Side chains at the interface of a minibinder and acylphosphatase

An arginine stood at the center of the binding site on acylphosphatase, just beyond a short loop whose backbone was open to hydrogen bonding. The helix carrying the arginine also presented a methionine, a tyrosine and a patch of acidic residues. A 77-residue helical minibinder was varied against this surface, and each variant was built from the running best and compared with it. The complexes were all modeled, and the binding outcomes were predicted from those models rather than measured.

Target sequence: MFPSARLLLFCLLNVVMSEKLASVDFEIFGNVQGVCFRMYTEDHGQSLGLSGWVKNTRTGTVIGQVQGPVDKVDKMKYWLQNVGSPSSRIDRAVFSNQRHISKLEIHGFNTRY

Starting binder sequence: LTLKEIIDIIEDHVKDYPDDKQDFDNFMKNIKRLEAEAANGDDDGDDAERRRRLLAAYYRLLGFFHRYVLRKLAQNQ

Predicted structure:
């Protein structure tokens, strides 16, 4: 018994519409340390179903990496650039190494030390 | 859980993580400042209401910080 042409077309359309995954690195400048920025970054990333990590640097910035569906990564970039933690002041967000990935390279979203 | 118990749990976690301790200590300084301003009682109605709203917001964030710490403890199990 073979699948109908409609079932095969539906499967092919779903393959074309499958979510694309992206990876992006970030560095956030401003008053972003000592204001729970990493905690809120973890929570927001997890709420979007994203994987990644976040860390304070010795130069007073926050860095990390975000991976997941492109539309969710774009939402996370907006948040990192424009929202942040309640007490933070974000002066600049730098995104780099944005690339397509075929599968997640990181599991979970956690603070690194 | 009481407020004291929540604060104790967070403090026990952050003592081993200087960056997390910095976050929490600064957060608690803001709560204590707002509480002291409210206790002084020298306000007009709009300033008092704004302080109460800010303090309520900080207590909601304390609950968020507590849930964050509990999640970290569960991950280390």
């Amino acid at each position: 018994m073979f699948p109908s042409a409609r079932l095969l077309l539906f499967c092919l359309l779903n393959v074309v519409m499958s979510e694309k995954l992206a990876s992006v690195d970030f560095e956030i400048f401003g008053n972003v340390q000592g204001v729970c920025f990493r905690m809120y970054t973890e929570d927001h990333g997890q709420s979007l179903g994203l994987s990644g990590w976040v860390k304070n640097t010795r130069t007073g910035t926050v860095i990390g990496q975000v991976q997941g569906p492109v539309d969710k990564v774009d939402k996370m970039k907006y948040w990192l650039q424009n929202v942040g933690s309640p007490s933070s002041r974000i002066d600049r967000a730098v995104f780099s190494n944005q690339r397509h990935i075929s599968k997640l390279e990181i599991h979970g979203f956690n603070t690194r030390y | 859980l009481t407020l004291k118990e929540i604060i104790d749990i967070i403090e026990d976690h952050v003592k081993d993580y200087p960056d997390d301790k910095q976050d929490f200590d600064n957060f608690m300084k803001n709560i204590k400042r707002l509480e002291a301003e409210a206790a002084n009682g020298d306000d007009d109605g709009d300033d008092a209401e704004r302080r109460r709203r800010l303090l309520a917001a900080y207590y909601r964030l304390l609950g968020f910080f507590h849930r964050y710490v509990l999640r970290k403890l569960a991950q280390n199990q």

In the starting design, the first running best, binder helix 2 faced the target's R38 and the G34 to C36 loop. Binder helix 3 lay across target M39 and Y40 and extended toward E42.

The first variant carried D23L. In helix 2, binder D23 had hydrogen bonded to the backbone of target G34, V35 and C36 and formed a salt bridge with R38. The variant ranked far worse, and no reliable complex was predicted. Leucine has a branched shape like aspartate, but its side chain can neither accept hydrogen bonds nor pair with arginine, which probably explained the loss.

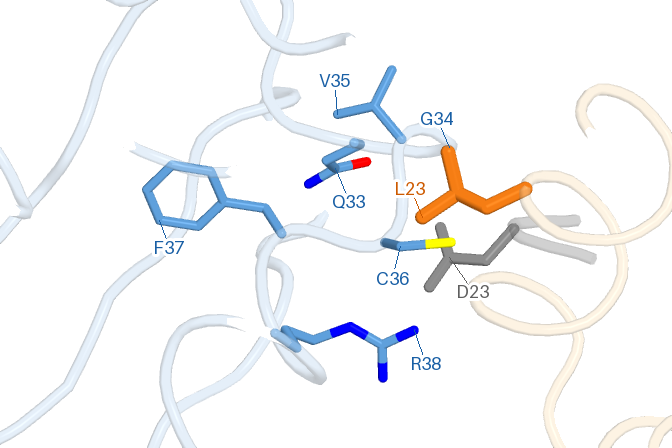
D23L is laid onto the starting pose near target G34 to R38, with the old side chain gray, the new one orange and target residues blue. These views use one predicted model apiece and draw its polar contacts as dashes; a bond that most other predictions lack is treated as absent in the text.

Y17H+Y68F changed two binder tyrosines. Y17, in a loop, had rested against target Y113, while Y68 in helix 3 had touched target M39 and E42 and hydrogen bonded to the latter. By the score, the pair was far inferior to the start. Its placement on the target was uncertain. Phenylalanine lacks the hydroxyl that bonded to E42, but the histidine could equally have been responsible.

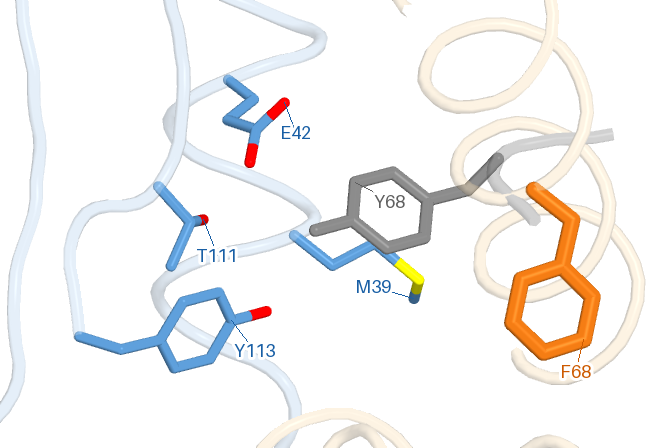
Y68F is overlaid on the starting pose beside target M39, E42, T111 and Y113.

Near the end of helix 3, R71Q+Q75S replaced an arginine that had paired with target E42 and a glutamine that had hydrogen bonded to target N110. This variant ranked far worse and gave no dependable pose. Removing a charge and shortening a polar side chain may have loosened that end of the helix, although the two effects could not be separated.

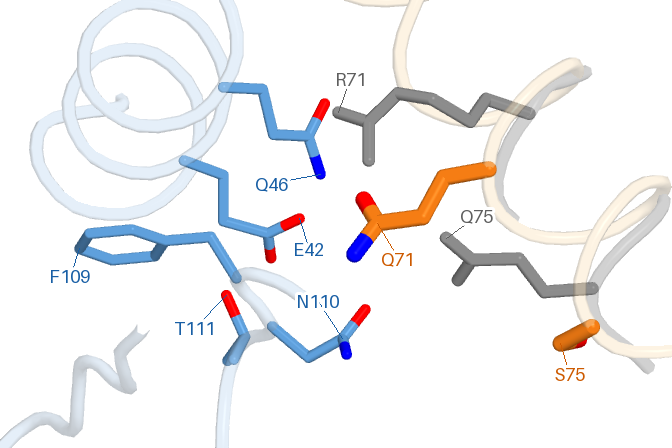
R71Q+Q75S is set on the starting pose near target E42, Q46 and N110.

G45D+A57M enlarged two small residues of binder helix 3, neither of which had kept a steady contact with the target. The result was far inferior by the score. The binder could not be placed with confidence, and the original contacts offered no explanation.

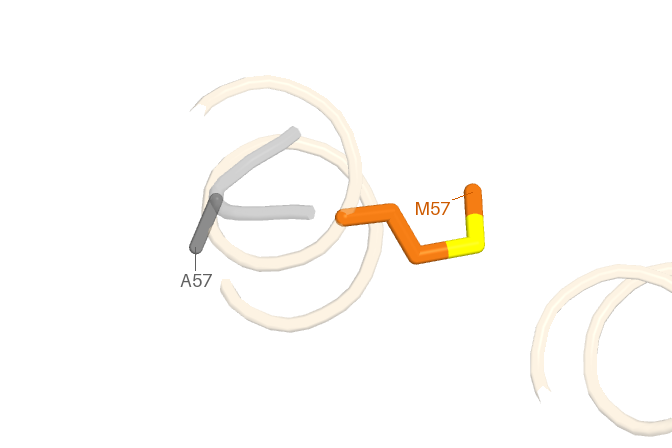
A57M is shown on the starting pose, with no target residue near enough to draw.

In Y58M+Y68T, binder Y58 had only grazed target S87, whereas Y68 had lain against target M39 and E42. The variant ranked far worse than the start, with no convincing complex. Threonine keeps a hydroxyl but is probably too short to stand in for tyrosine, though a cost from Y58M could not be excluded.

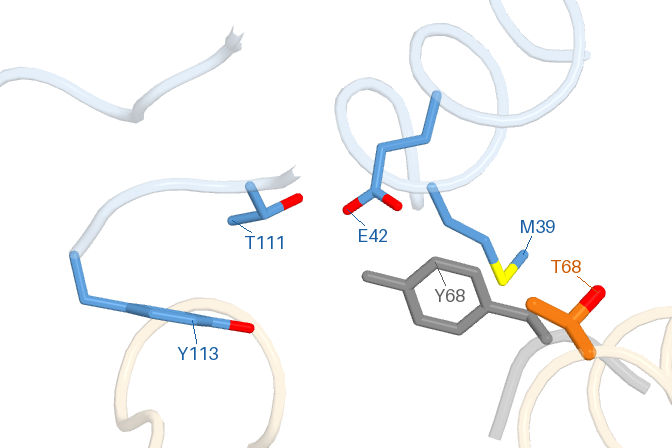
Y68T is laid onto the starting pose by target M39, E42, T111 and Y113.

The single mutation F64L altered a helix 3 residue that had nestled among target M39, Y40 and D43. It proved far inferior by the score, and its pose was unresolved. Since leucine is also hydrophobic, the site seemed to favor something more specific, perhaps the size and flat face of the ring.

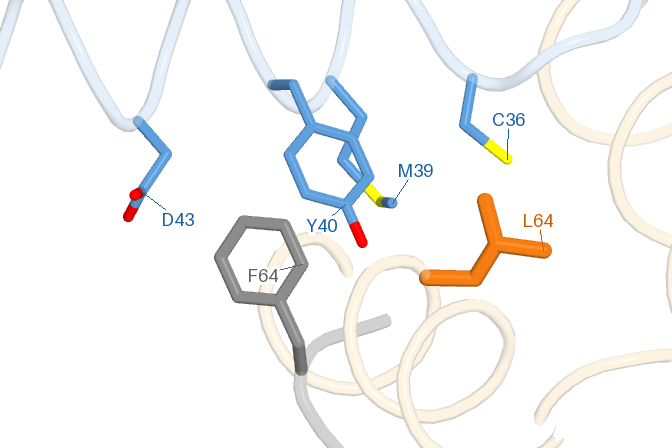
F64L is overlaid on the starting pose among target C36, M39, Y40 and D43.

D19Q changed a helix 2 aspartate that had touched target N56 and hydrogen bonded through its own backbone to target R38. It ranked far worse. No trustworthy pose emerged, even though glutamine has the same backbone. The short, negative side chain may therefore have mattered in its own right so close to the arginine.

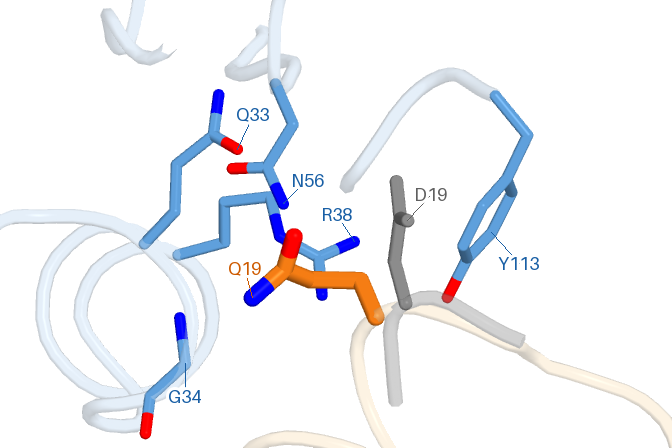
D19Q is set on the starting pose near target G34, R38, N56 and Y113.

Y17F removed only the hydroxyl from the binder loop tyrosine that had leaned on target Y113. By the score it was far inferior. The binder shifted, F17 made no lasting contact, and the distant links from binder R71 to target E42 and from binder Q75 to target N110 disappeared. The tyrosine may have helped orient the whole binder, although the contacts did not reveal a role for its hydroxyl.

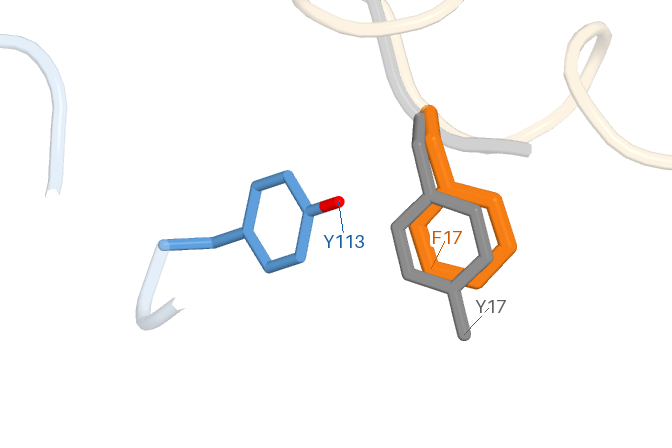
Y17F is shown beside target Y113.

D23N put an amide in place of the carboxylate that had engaged the target's loop backbone and R38. The variant ranked far worse and could not be positioned reliably. Asparagine is nearly the same size as aspartate, but it is neutral and exchanges an accepting oxygen for a donor group. Taken with D23L, this suggested that the site favored the charged group itself.

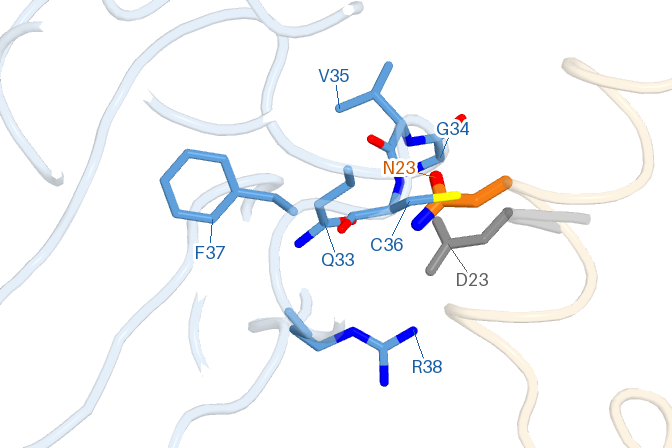
D23N is laid onto the starting pose against target Q33 to R38.

A57M+L61M placed methionines one turn apart on helix 3. Binder A57 had made no steady contact, and L61 had touched target Y40. This variant ranked far better and became the running best. Both methionines reached target P86 and S87, and M61 also met C36. Their long, flexible side chains probably extended the packed surface onto this further target loop. Neither could be credited alone, since L61M was never tried separately and A57M had otherwise appeared only with G45D. Both mutations were carried forward.

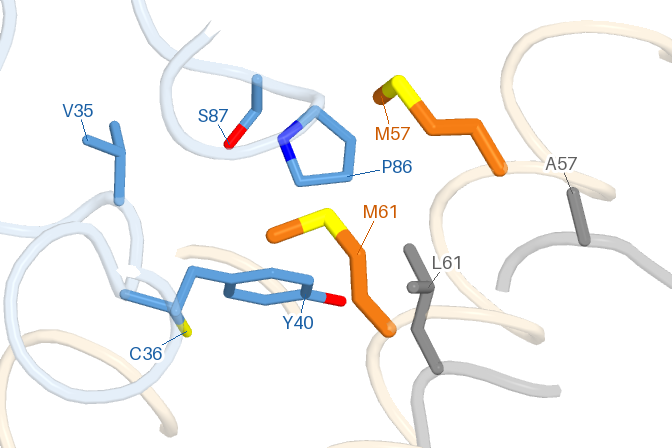
A57M+L61M is shown with target V35, C36, Y40, P86 and S87.

On this background, Y17N+F64L replaced the binder rings that had contacted target Y113 and the target's M39, Y40 and D43 patch, respectively. The variant was far inferior to the running best by the score. Both new residues kept those partners, but binder D19 no longer packed against target R38, and binder Y68 lost its hydrogen bond to target E42. Smaller side chains may have touched the same residues while seating the binder less well, with each mutation's share unknown.

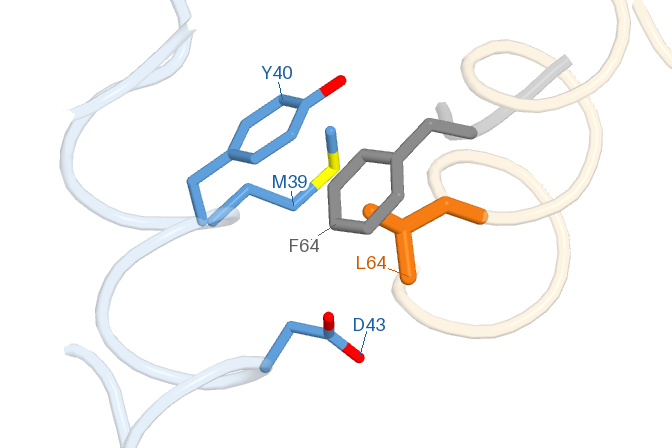
F64L is shown against target M39, Y40 and D43.

D23L was then tried with the two methionines present, again replacing the aspartate that had bridged the target's loop backbone and R38. It ranked far worse, and the model settled on no reliable pose. The added packing on helix 3 apparently could not make up for these polar interactions.

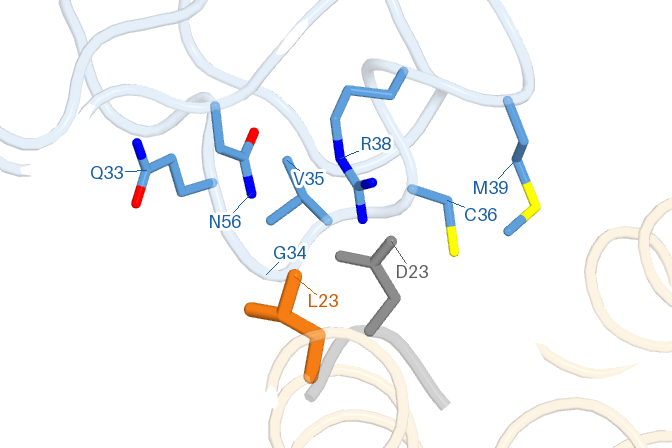
D23L is overlaid on the pose of the running best near target G34, V35, C36 and R38.

D19Y+F65V altered both contacting helices. In the running best, binder D19 had touched and hydrogen bonded to target R38 and N56, and binder F65 had covered target C36 and M39. The score placed the pair far below the running best. Y19 lay against target Y113 instead, and V65 reached only M39. Binder Q22 also lost contact with target G34, and binder D23 lost its bond to the V35 backbone. Added bulk at 19, reduced bulk at 65, or both may have disturbed the fit around the target loop.

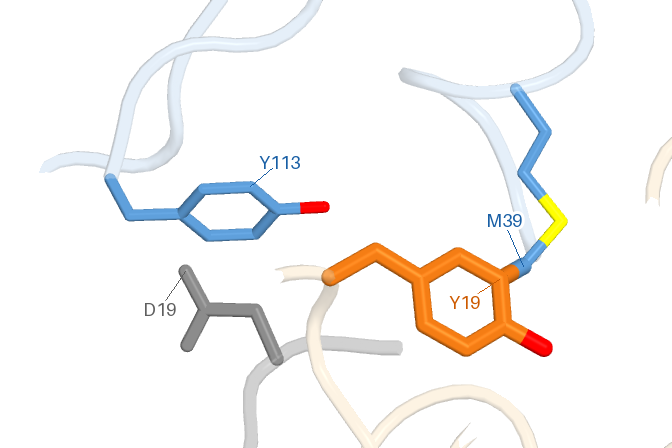
D19Y is shown near target M39 and Y113, with the old binder laid onto the new pose.

F65V+K72H changed the same phenylalanine over target C36 and M39, along with a helix 3 lysine that had formed a salt bridge to target E42 and a hydrogen bond to N110. It ranked far worse, leaving no credible pose to inspect. The poor showing of both variants containing V65 cast suspicion on valine, which is short and less suited to helices, but F65V was never isolated.

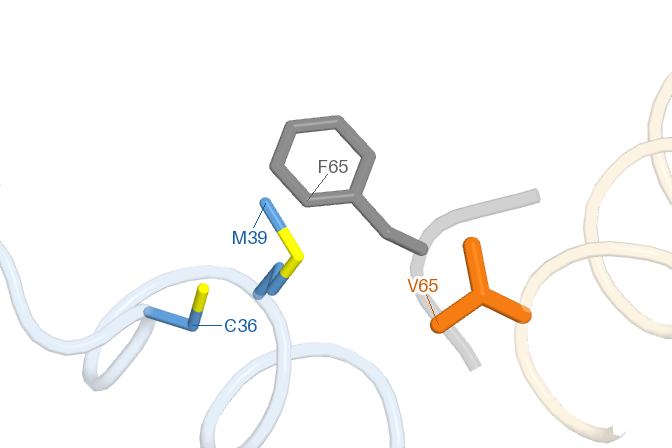
F65V is set on the pose of the running best beside target C36 and M39.

K72R exchanged that lysine, the partner of target E42 and N110, for another positive residue. The variant ranked about the same, so the running best kept its lysine. R72 gave up both earlier interactions and hydrogen bonded to target Y113. One polar contact may have offset the others, which implied that this particular salt bridge was replaceable.

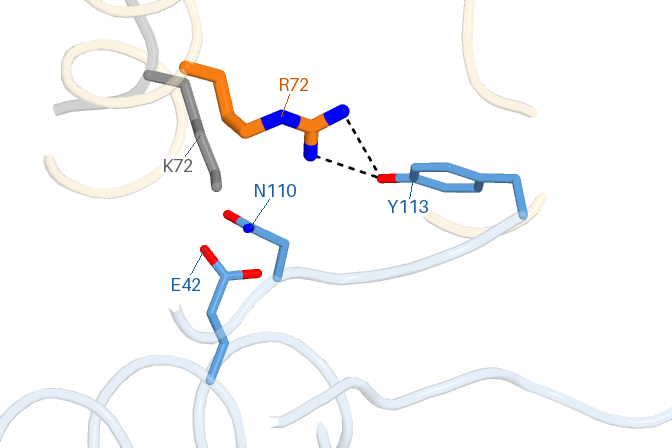
K72R is shown with target E42, N110 and Y113.

F64Y added a hydroxyl to the binder ring that had sat among target M39, Y40 and D43. It was far inferior by the score. Y64 kept M39 and Y40 but lost D43. Binder Y68 switched its hydrogen bonding from target E42 to T111 and Y113, and binder K72 lost its bond to target N110. The hydroxyl probably fitted poorly and displaced its neighbors. With F64L, this pointed to a site closely matched to phenylalanine.

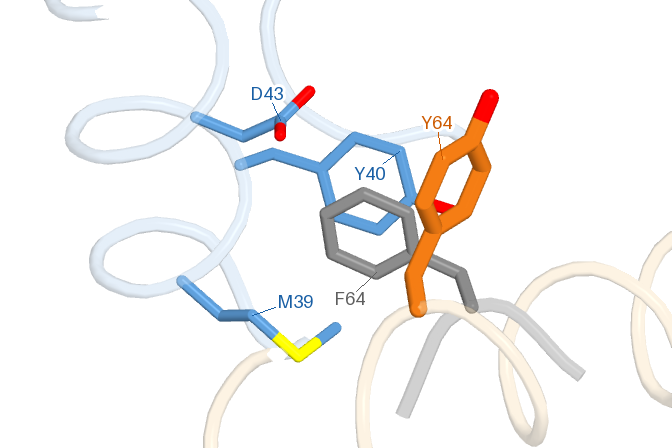
F64Y is shown among target M39, Y40 and D43.

D23H+R71K replaced the aspartate at the target's loop and R38, together with binder R71, which in the running best had paired with target D43. The variant ranked far worse, and its pose was uncertain. Lysine preserves a positive charge, whereas histidine is bulkier than aspartate and lacks its negative charge. The other results at position 23 made D23H the likelier cause, without clearing R71K.

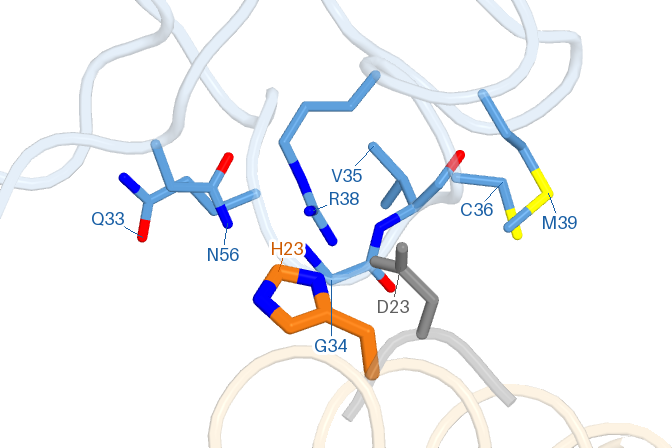
D23H is laid onto the pose of the running best near target G34, V35, C36 and R38.

F27Q put a polar side chain in place of a helix 2 phenylalanine that had touched target C36. It ranked better and became the running best. Q27 still lay against C36, and binder Y58 now packed against target S87. A slimmer, more flexible residue may have let the binder settle closer to that loop, although the contacts explained the gain only in part.

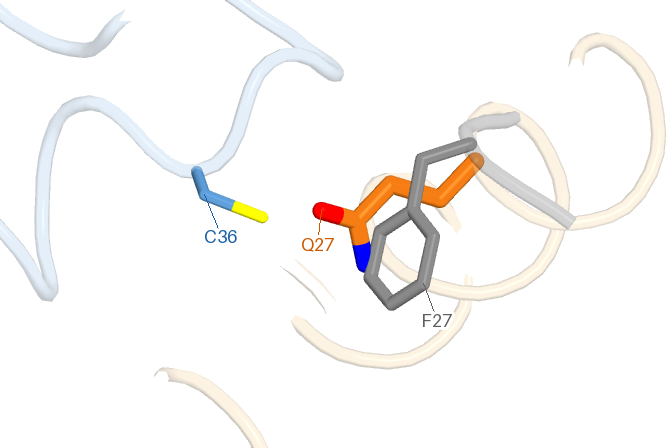
F27Q is shown beside target C36.

The best design overall was therefore F27Q+A57M+L61M. It ranked far better than the start, and its interface was predicted with confidence.

Final binder sequence: LTLKEIIDIIEDHVKDYPDDKQDFDNQMKNIKRLEAEAANGDDDGDDAERRRRLLAMYYRMLGFFHRYVLRKLAQNQ

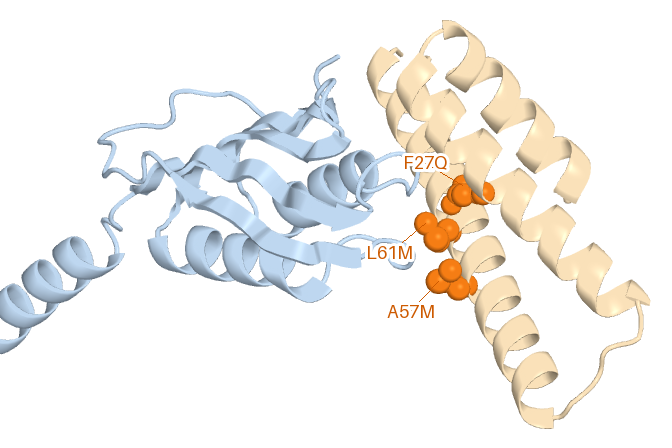
The whole final complex is shown with the target pale blue, the binder pale orange and the side chains that differ from the start as orange spheres.

The predictions favored a binder that met target R38 and the G34 to C36 backbone with short acidic side chains. Aspartate at binder position 23 had the strongest support, since even asparagine was far inferior, and aspartate was also preferred at 19. Binder D20, paired with R38, and Q22 and N26, beside target G34, completed this polar region but were not varied. Nearby, the models preferred tyrosine at binder position 17, against target Y113, and glutamine over phenylalanine at 27, against target C36.

On binder helix 3, the predictions favored methionines at 57 and 61 together, reaching target P86 and S87, and phenylalanine at 64 over target M39, Y40 and D43. Keeping binder F65, Y68 and R71 also appeared prudent, although that evidence came only from paired mutations. At binder position 72, near the target's acidic patch, lysine and arginine served about equally. For predicted binding, the changes to avoid were removing the charge at 19 or 23, taking the hydroxyl from 17, and either shrinking the side chain at 64 or adding a hydroxyl to it.